The target is a DUF4406 domain-containing protein: MSKTIFISQPMGGLSDEQVLQERTAAISKAKALLGEDVAPLETFFDDFGPAAKPLDYLARSIEFLAKADVAIFAPGWKNARGCRIEHQCAEDYGIPVMEV

The starting binder is a nanobody (VHH): QVQLQESGGGLVQPGGSLRLSCAASGFTISTGVMSWVRQAPGEGREWVSGILVNFDKADYADSVKGRFTIARDNVKNTLYLLMDSLKSDDTAVYYCAKSSTFVPGGSDDKIDSWGQGTQVTVSS

Here is the predicted structure of the unmutated complex.
Amino acid sequence: MSKTIFISQPMGGLSDEQVLQERTAAISKAKALLGEDVAPLETFFDDFGPAAKPLDYLARSIEFLAKADVAIFAPGWKNARGCRIEHQCAEDYGIPVMEV
Amino acid sequence: QVQLQESGGGLVQPGGSLRLSCAASGFTISTGVMSWVRQAPGEGREWVSGILVNFDKADYADSVKGRFTIARDNVKNTLYLLMDSLKSDDTAVYYCAKSSTFVPGGSDDKIDSWGQGTQVTVSS
């Protein structure tokens, strides 16, 4: 089975299109480094209702992180609150981290 | 309890070769990040090589690229550093380390565990 990757990327101030473009770039770089056979976990969430809070998105993101064979941290992750929390979770709970 | 035990160091002439071994216990080398870090007398620790184990993705410090190879044997639960074309600048204590973060180009910002080290001395 393909190994799974989790993409952690800054999203603040970006349109959905920009987020998806940066996600695609991170996936491409991960494949160049790790092989074409990696499977990105589907973490672009577009089905939350209008009452959803940022913490709801983070909680769901962490559920996916738990399934990853490696967590990939895109450039700029240190400046994004959600990415920093995901990074700490990965380190503390034994998900390998790769920073690109 | 995680334990790492290095061996295989020694005195070697410039141009020589050594194979360092790191026997792991308390965990299985099957996932995560394993690395080699060295420390010369009076110097800080220097990352030498690392491997993202479950992907077999290795990288090396520029100073050792082309001369050193990181390898592993999952059956023996052992990490290796194959060192060729040794130079006097390679003289150091070499530590095997377990960590959670792999940075291409080499950063050892967070080491979870490491061993007691094995001395490598390159001297004519």

The site includes target helix residues L33, L34, E91 and D92, strand residues I5, V70 and V97 to E99, and loop residues such as K3, V38, D69 and P96. The binder's CDR2 loop sits against the largely hydrophobic patch around target L34 and V70, while its CDR3 loop pairs backbone to backbone with target V97 and E99.

All structures here are computer models, and every effect on binding is predicted from them rather than measured. Numbering runs sequentially along each chain and follows no antibody scheme. Every change is made in the binder and judged against the current lead, the best design so far.

## Mutant 1

What happens when K57F replaces a CDR2 lysine with an aromatic ring?

Prediction: The change is expected to help. K57 lies against target L33 and L34; F57 keeps both and also reaches M98, while binder F55 gains contact with target I5. A ring probably suits these three nonpolar side chains better than a charged lysine does. This mutant becomes the current lead.

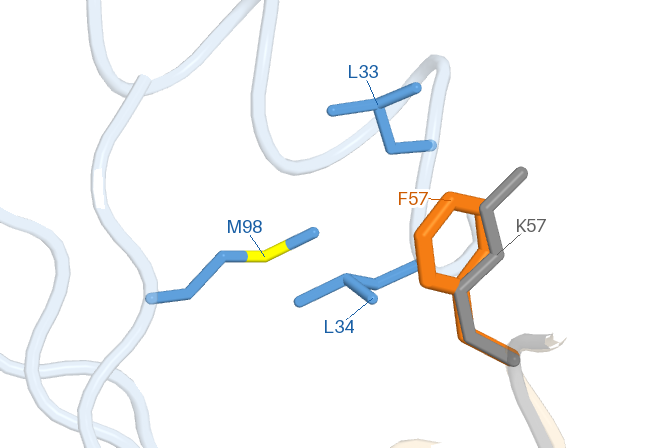
K57F beside target L33, L34 and M98, with the old side chain in gray, the new one in orange and target residues in blue. These views use one predicted model apiece and draw its polar contacts as dashes; the text goes by what most predictions agree on, which may be fewer bonds.

## Mutant 2

How does F57L fare alongside two CDR3 arginines, T101R and S107R?

Prediction: This mutant is predicted to bind more weakly. L57 only grazes the ring's three partners. R101 trades a hydrogen bond to target E91 for a salt bridge with E99, and position 107 still makes no lasting contact. Despite new packing by binder L52 and P104, N54 loses its hydrogen bond to target D69, and F55 loses target I5 and V38. A loosened CDR2 may outweigh the gains, and the changes are dropped.

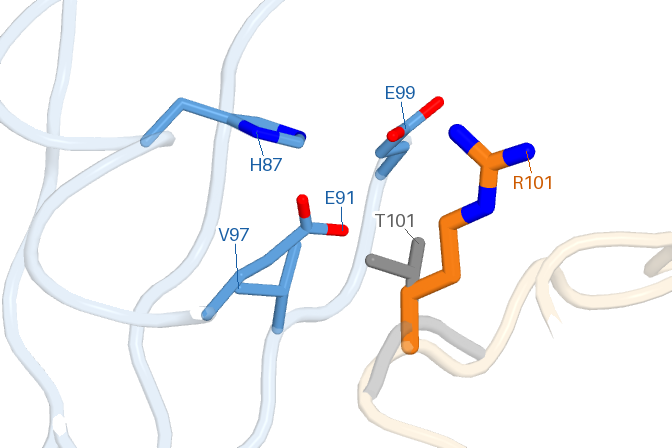
T101R with target H87, E91, V97 and E99.

## Mutant 3

What follows from G32A in CDR1 together with P104L in CDR3?

Prediction: The pair is expected to help. P104 rests on target M98, whereas L104 forms a backbone hydrogen bond with target E99. Proline has no amide hydrogen and restricts the backbone, so replacing it plausibly extends the strand pairing. Position 32 has no stable contact before or after, though an indirect contribution remains possible. Both changes join K57F in the current lead.

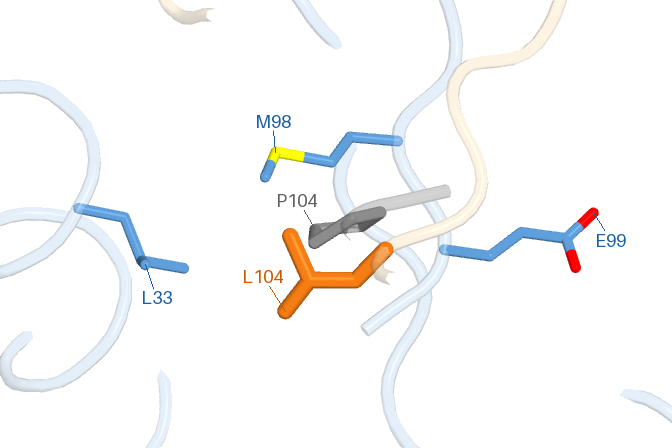
P104L with target L33, M98 and E99.

## Mutant 4

What do V33I in CDR1 and S100R and D108I in CDR3 do together?

Prediction: The mutant is predicted to bind more tightly. Binder V33 only brushes target V97, but the larger I33 settles against P96. R100 keeps serine's contacts with target E91 and V97, adding a hydrogen bond to the E91 backbone and a salt bridge with D92. A long, positive side chain seems well matched to these acidic helix residues, although no change is tested alone here. Position 108 has no steady partner either way. All three changes are carried forward.

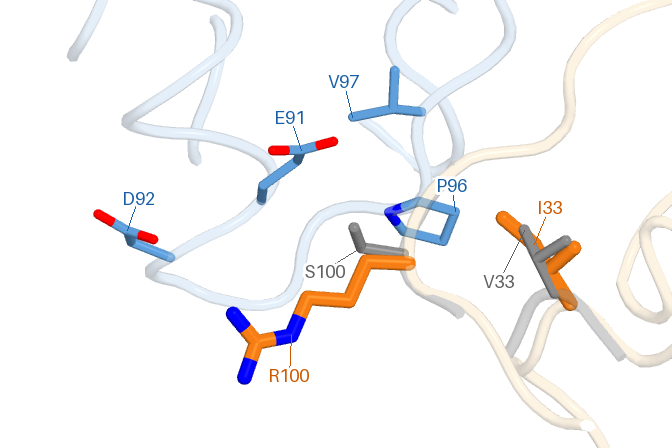
S100R and V33I with target E91, D92, P96 and V97.

## Mutant 5

How does a branched hydrophobic side chain compare with the ring, in F57I?

Prediction: It is expected to hurt badly. I57 holds target L34 but loses L33 and M98, and binder L104 loses its backbone bond to target E99. Hydrophobicity alone appears insufficient, perhaps because isoleucine lacks the ring's reach and flat face. F57 stays.

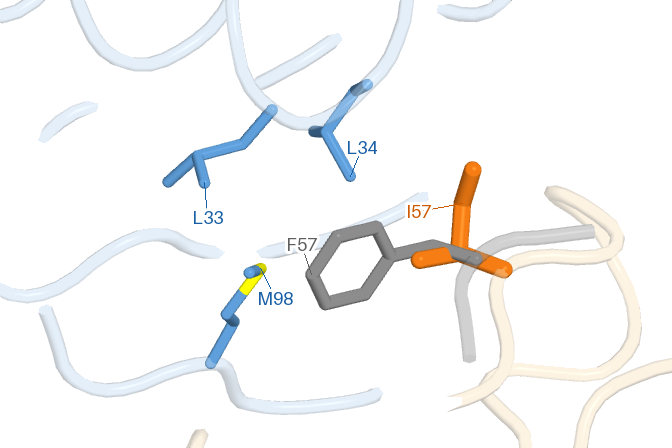
F57I with target L33, L34 and M98.

## Mutant 6

What comes of two polar replacements in CDR3, T101N and V103T?

Prediction: Weaker binding is predicted. N101 hydrogen-bonds to both target E91 and E99, but T103 hardly reaches E99, against which valine packs. Binder R100 also loses its packing on target E91 and its backbone bond to V97. The extra side-chain bond may not repay the disturbed strand pairing, and neither change is kept.

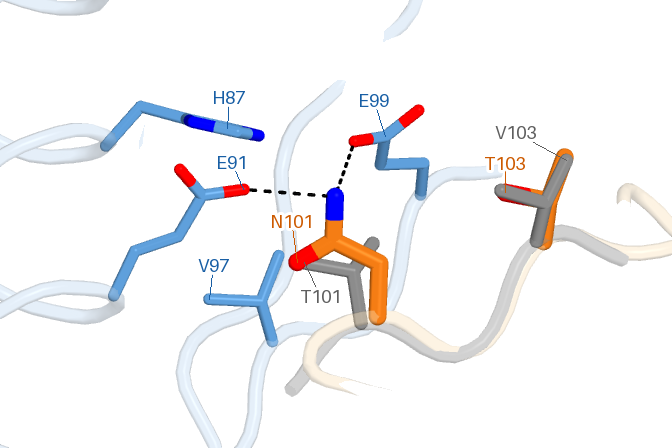
T101N and V103T with target H87, E91, V97 and E99.

## Mutant 7

What if F57Q removes a ring from CDR2 while V103F adds one to CDR3?

Prediction: The mutant is predicted to bind far more weakly. Polar Q57 touches only target L34, and F103 lies on E99 as valine does. Binder L104 picks up target L33, but both F102 and L104 lose their backbone bonds to target E99, and L52 leaves target V70. Both loops seem less well seated, so the current lead stands.

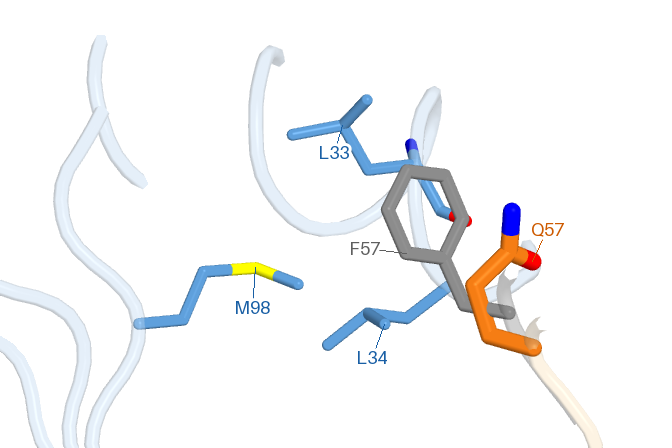
F57Q with target L33, L34 and M98.

## Mutant 8

What does enlarging a CDR2 leucine with L52F do?

Prediction: The change is expected to hurt. F52 keeps target V70 and adds P96, but binder I33 loses its own contact with that proline. F55 also parts from target I5, and R100 stops packing against target E91. The ring probably crowds its neighbours, gaining a contact at their expense. L52 is retained.

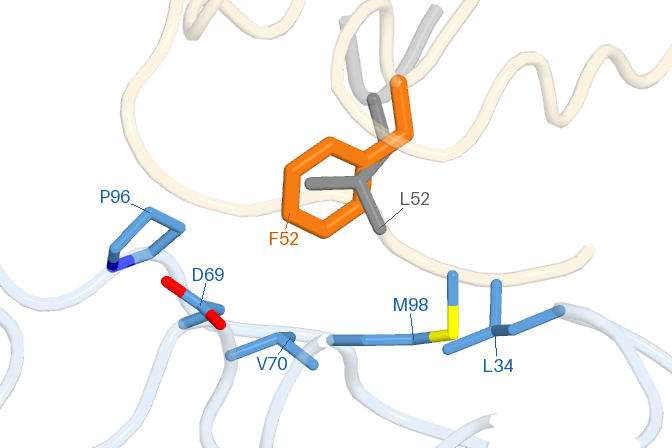
L52F with target L34, D69, V70, P96 and M98.

## Mutant 9

How do adjacent tyrosines in CDR2, N54Y and F55Y, affect binding?

Prediction: Much weaker binding is expected. N54's hydrogen bond to the target D69 backbone gives way to Y54 packing on K3 and D69, with a backbone hydrogen bond to K3. Y55 bonds to the target T4 backbone but loses I5. These contacts alone do not explain so large a setback, and both changes are discarded.

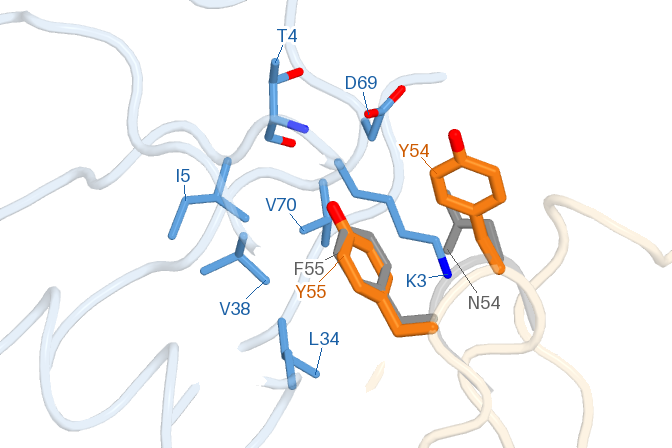
F55Y and N54Y with target K3, T4, I5, L34, V38, D69 and V70.

## Mutant 10

What does F55Y do on its own?

Prediction: The added hydroxyl is expected to hurt greatly. F55 nestles among target K3, I5, L34, V38, D69 and V70. Y55 keeps all but D69 and bonds to the T4 backbone, while binder L52 gains target L34. One possible reading is that stripping water from a hydroxyl in this mostly nonpolar pocket costs more than the new bond returns. F55 stays.

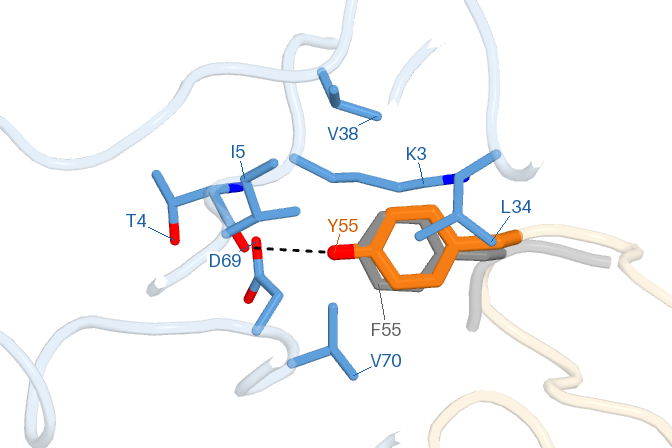
F55Y with target K3, T4, I5, L34, V38, D69 and V70.

## Mutant 11

What happens when F55L is combined with V103T?

Prediction: This mutant is predicted to bind much more weakly. L55 retains target K3, L34 and V70 but misses I5, V38 and D69, suggesting an underfilled pocket. T103 only skims target E99. Binder L52 shifts from target V70 to M98, L104 gains target L33, and R100 loses its backbone bond to target V97. Either change may contribute, and neither is kept.

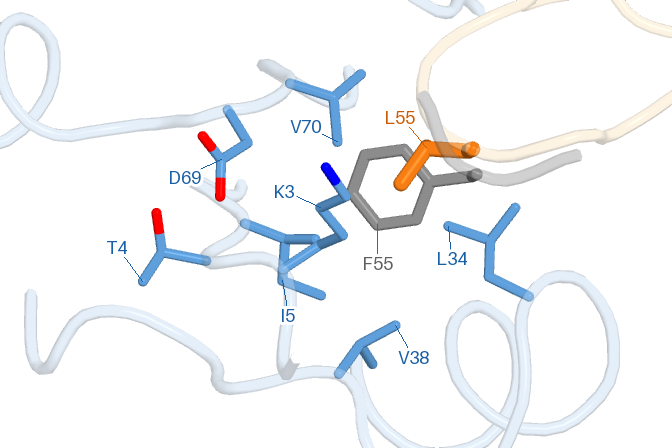
F55L with target K3, T4, I5, L34, V38, D69 and V70.

## Mutant 12

What is the effect of replacing three phenylalanines through F55E, F57I and F102W?

Prediction: Together they are expected to hurt severely. In the current lead, F55 and F57 cover the hydrophobic patch, while F102 lies on target M98 and pairs with the V97 and E99 backbone. The mutant cannot be placed reliably on the target, so its contacts are unknown and the effect of W102 cannot be separated. The current lead is unchanged.

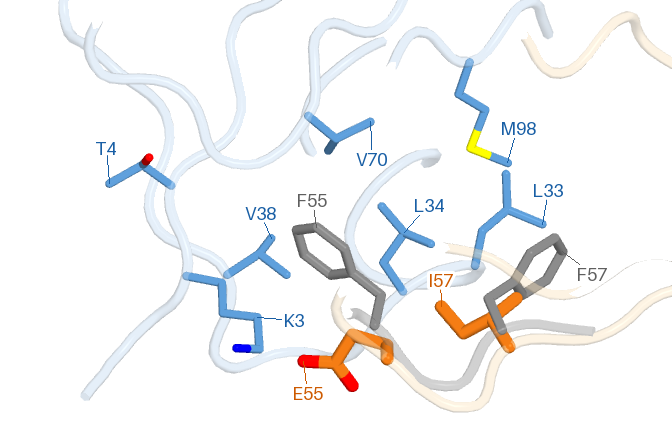
F55E and F57I, with the mutant laid onto the current lead's pose, beside target K3, T4, L33, L34, V38, V70 and M98.

## Mutant 13

How does F55E behave as a single change?

Prediction: Far weaker binding is predicted. Again no trustworthy binding position emerges, so there are no new contacts to inspect. In the ring's place, glutamate would put a negative charge among target I5, L34, V38 and V70 and near acidic D69, which is probably a poor match. The change is not adopted.

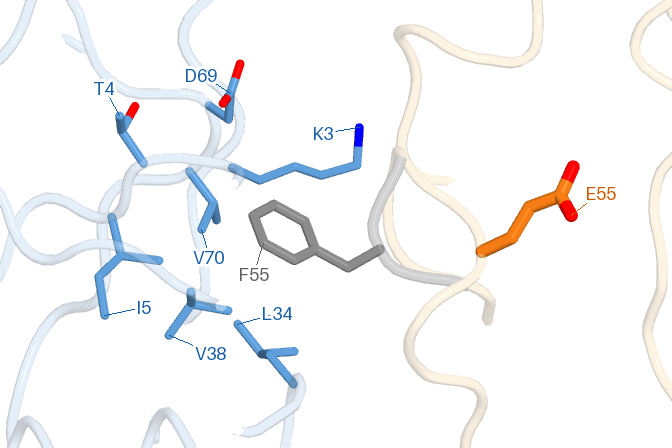
F55E, overlaid on the current lead's pose, with target K3, T4, I5, L34, V38, D69 and V70.

## Mutant 14

What about a long, flexible nonpolar side chain, with F57M?

Prediction: It is expected to hurt, though less than F57I. M57 keeps target L34 and loses L33 and M98, as isoleucine does, but here the backbone bond between binder L104 and target E99 survives. Methionine may adapt to the site more easily while still covering less of it than the ring. F57 remains.

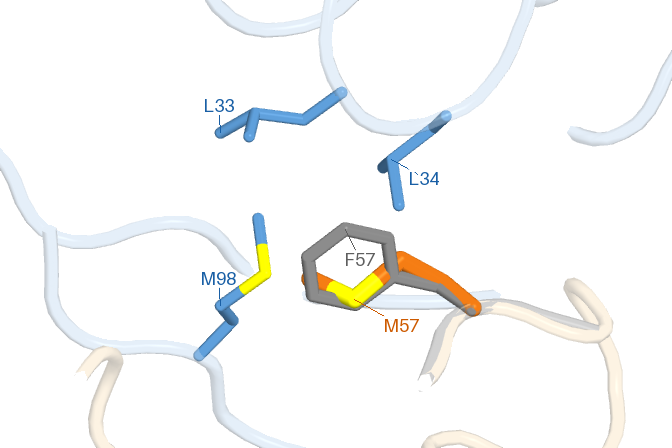
F57M with target L33, L34 and M98.

## Mutant 15

How do F57A and V103I, one smaller side chain and one larger, work out?

Prediction: The mutant is predicted to bind far more weakly. A57 makes only glancing contact with target L33 and L34 and none with M98. I103 preserves valine's packing on target E99, and binder L104 gains target L33. The missing ring is the likelier cause, since a methyl group covers little of this patch. Both changes are set aside.

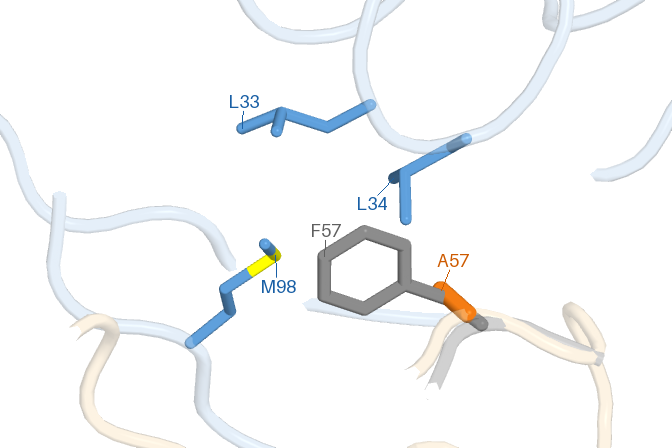
F57A with target L33, L34 and M98.

## Mutant 16

What happens in CDR3 with R100H and T101V?

Prediction: Binding is expected to stay about the same. H100 keeps the backbone bond to target V97 but gives up arginine's contacts with E91 and D92. V101 replaces threonine's hydrogen bond to target E91 with packing, and still touches V97 and E99. These polar side-chain bonds may be worth little in competition with water, or the two changes may offset each other. The current lead keeps R100 and T101.

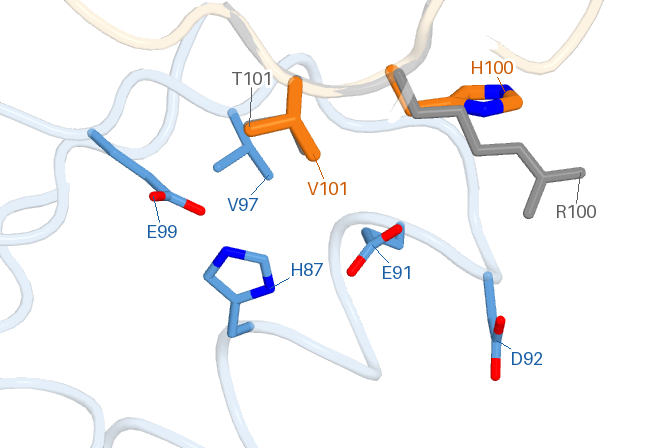
R100H and T101V with target H87, E91, D92, V97 and E99.

## Mutant 17

What results from pairing F55R in CDR2 with L104F in CDR3?

Prediction: A large loss of binding is predicted. In the current lead, F55 fills its pocket, and L104 bonds to the target E99 backbone and rests on target V100. The mutant's placement is too uncertain to assign contacts. The result fits a pocket that disfavors charge of either sign, though L104F may share the blame. Neither change goes forward.

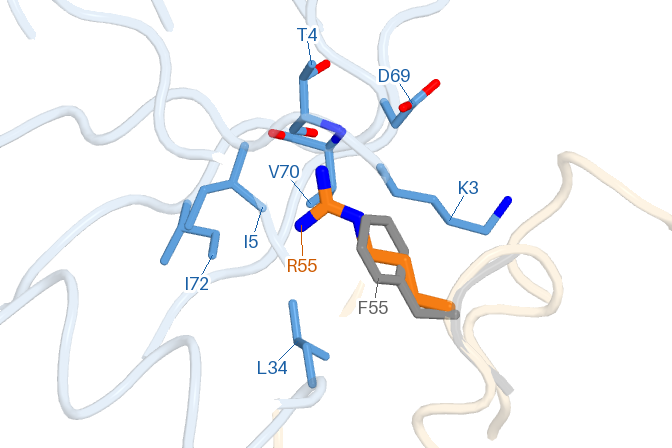
F55R, superimposed on the current lead's pose, with target K3, T4, I5, L34, D69, V70 and I72.

## Mutant 18

How does the target respond to the acidic side chain of F57E?

Prediction: The change is expected to hurt considerably. E57 contacts target L34 but neither L33 nor M98, and binder L104 loses its backbone bond to target E99. Those nonpolar side chains offer a carboxylate no partner, which probably adds to the cost of removing the ring. The current lead holds.

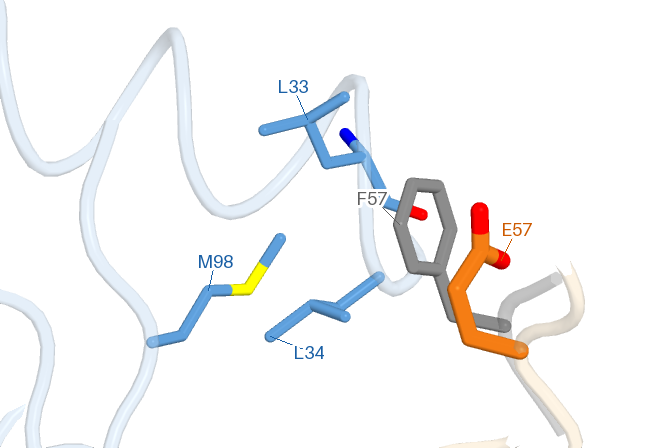
F57E with target L33, L34 and M98.

## Mutant 19

What does F57M do in the company of T101L?

Prediction: This pair is predicted to bind more weakly. M57 touches target L33 and L34 but misses M98. L101 packs against target E91 and V97, without threonine's hydrogen bond or its contact with E99. Binder L104 gains target L33, while R100 loses its packing on target E91 and its backbone bond to V97. The outcome resembles F57M alone, so leucine shows no sign of compensating. Neither change is kept.

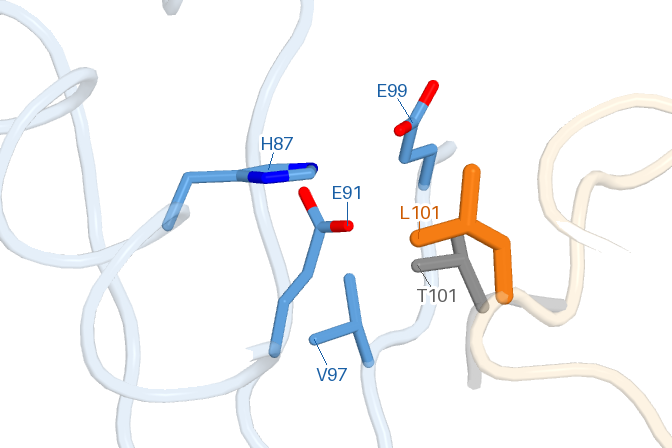
T101L with target H87, E91, V97 and E99.

## What the predictions favor

The best design overall is mutant 4, which carries G32A, V33I, K57F, S100R, P104L and D108I: QVQLQESGGGLVQPGGSLRLSCAASGFTISTAIMSWVRQAPGEGREWVSGILVNFDFADYADSVKGRFTIARDNVKNTLYLLMDSLKSDDTAVYYCAKSRTFVLGGSIDKIDSWGQGTQVTVSS

It is predicted to bind far more tightly than the starting nanobody, and its interface is modelled with confidence.

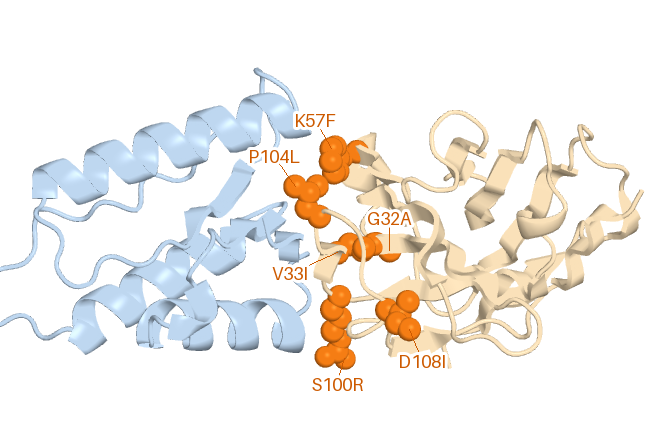
The whole final complex, with the target in pale blue, the binder in pale orange and side chains that differ from the start as orange spheres.

Above all, the predictions favor two phenylalanines in CDR2. F55 fills the pocket around target I5, L34, V38 and V70, and F57 spans target L33, L34 and M98. Every mutant that replaces either ring is expected to bind more weakly. Beside them, leucine is preferred to phenylalanine at binder position 52, and N54 supplies a hydrogen bond to the target D69 backbone.

In CDR3, they favor backbone pairing of binder positions 100, 102 and 104 with target V97 and E99, with leucine rather than proline at 104. Nonpolar binder I33 and V103 rest on target P96 and E99, respectively. Binder R100, T101 and K110 give polar partners to acidic target E91 and D92, although histidine at 100 with valine at 101 is predicted to do about as well.

The things to avoid are charged, polar or smaller side chains at binder positions 55 and 57, even a single added hydroxyl at 55, extra bulk at 52, and new side-chain contacts that come at the expense of the backbone pairing.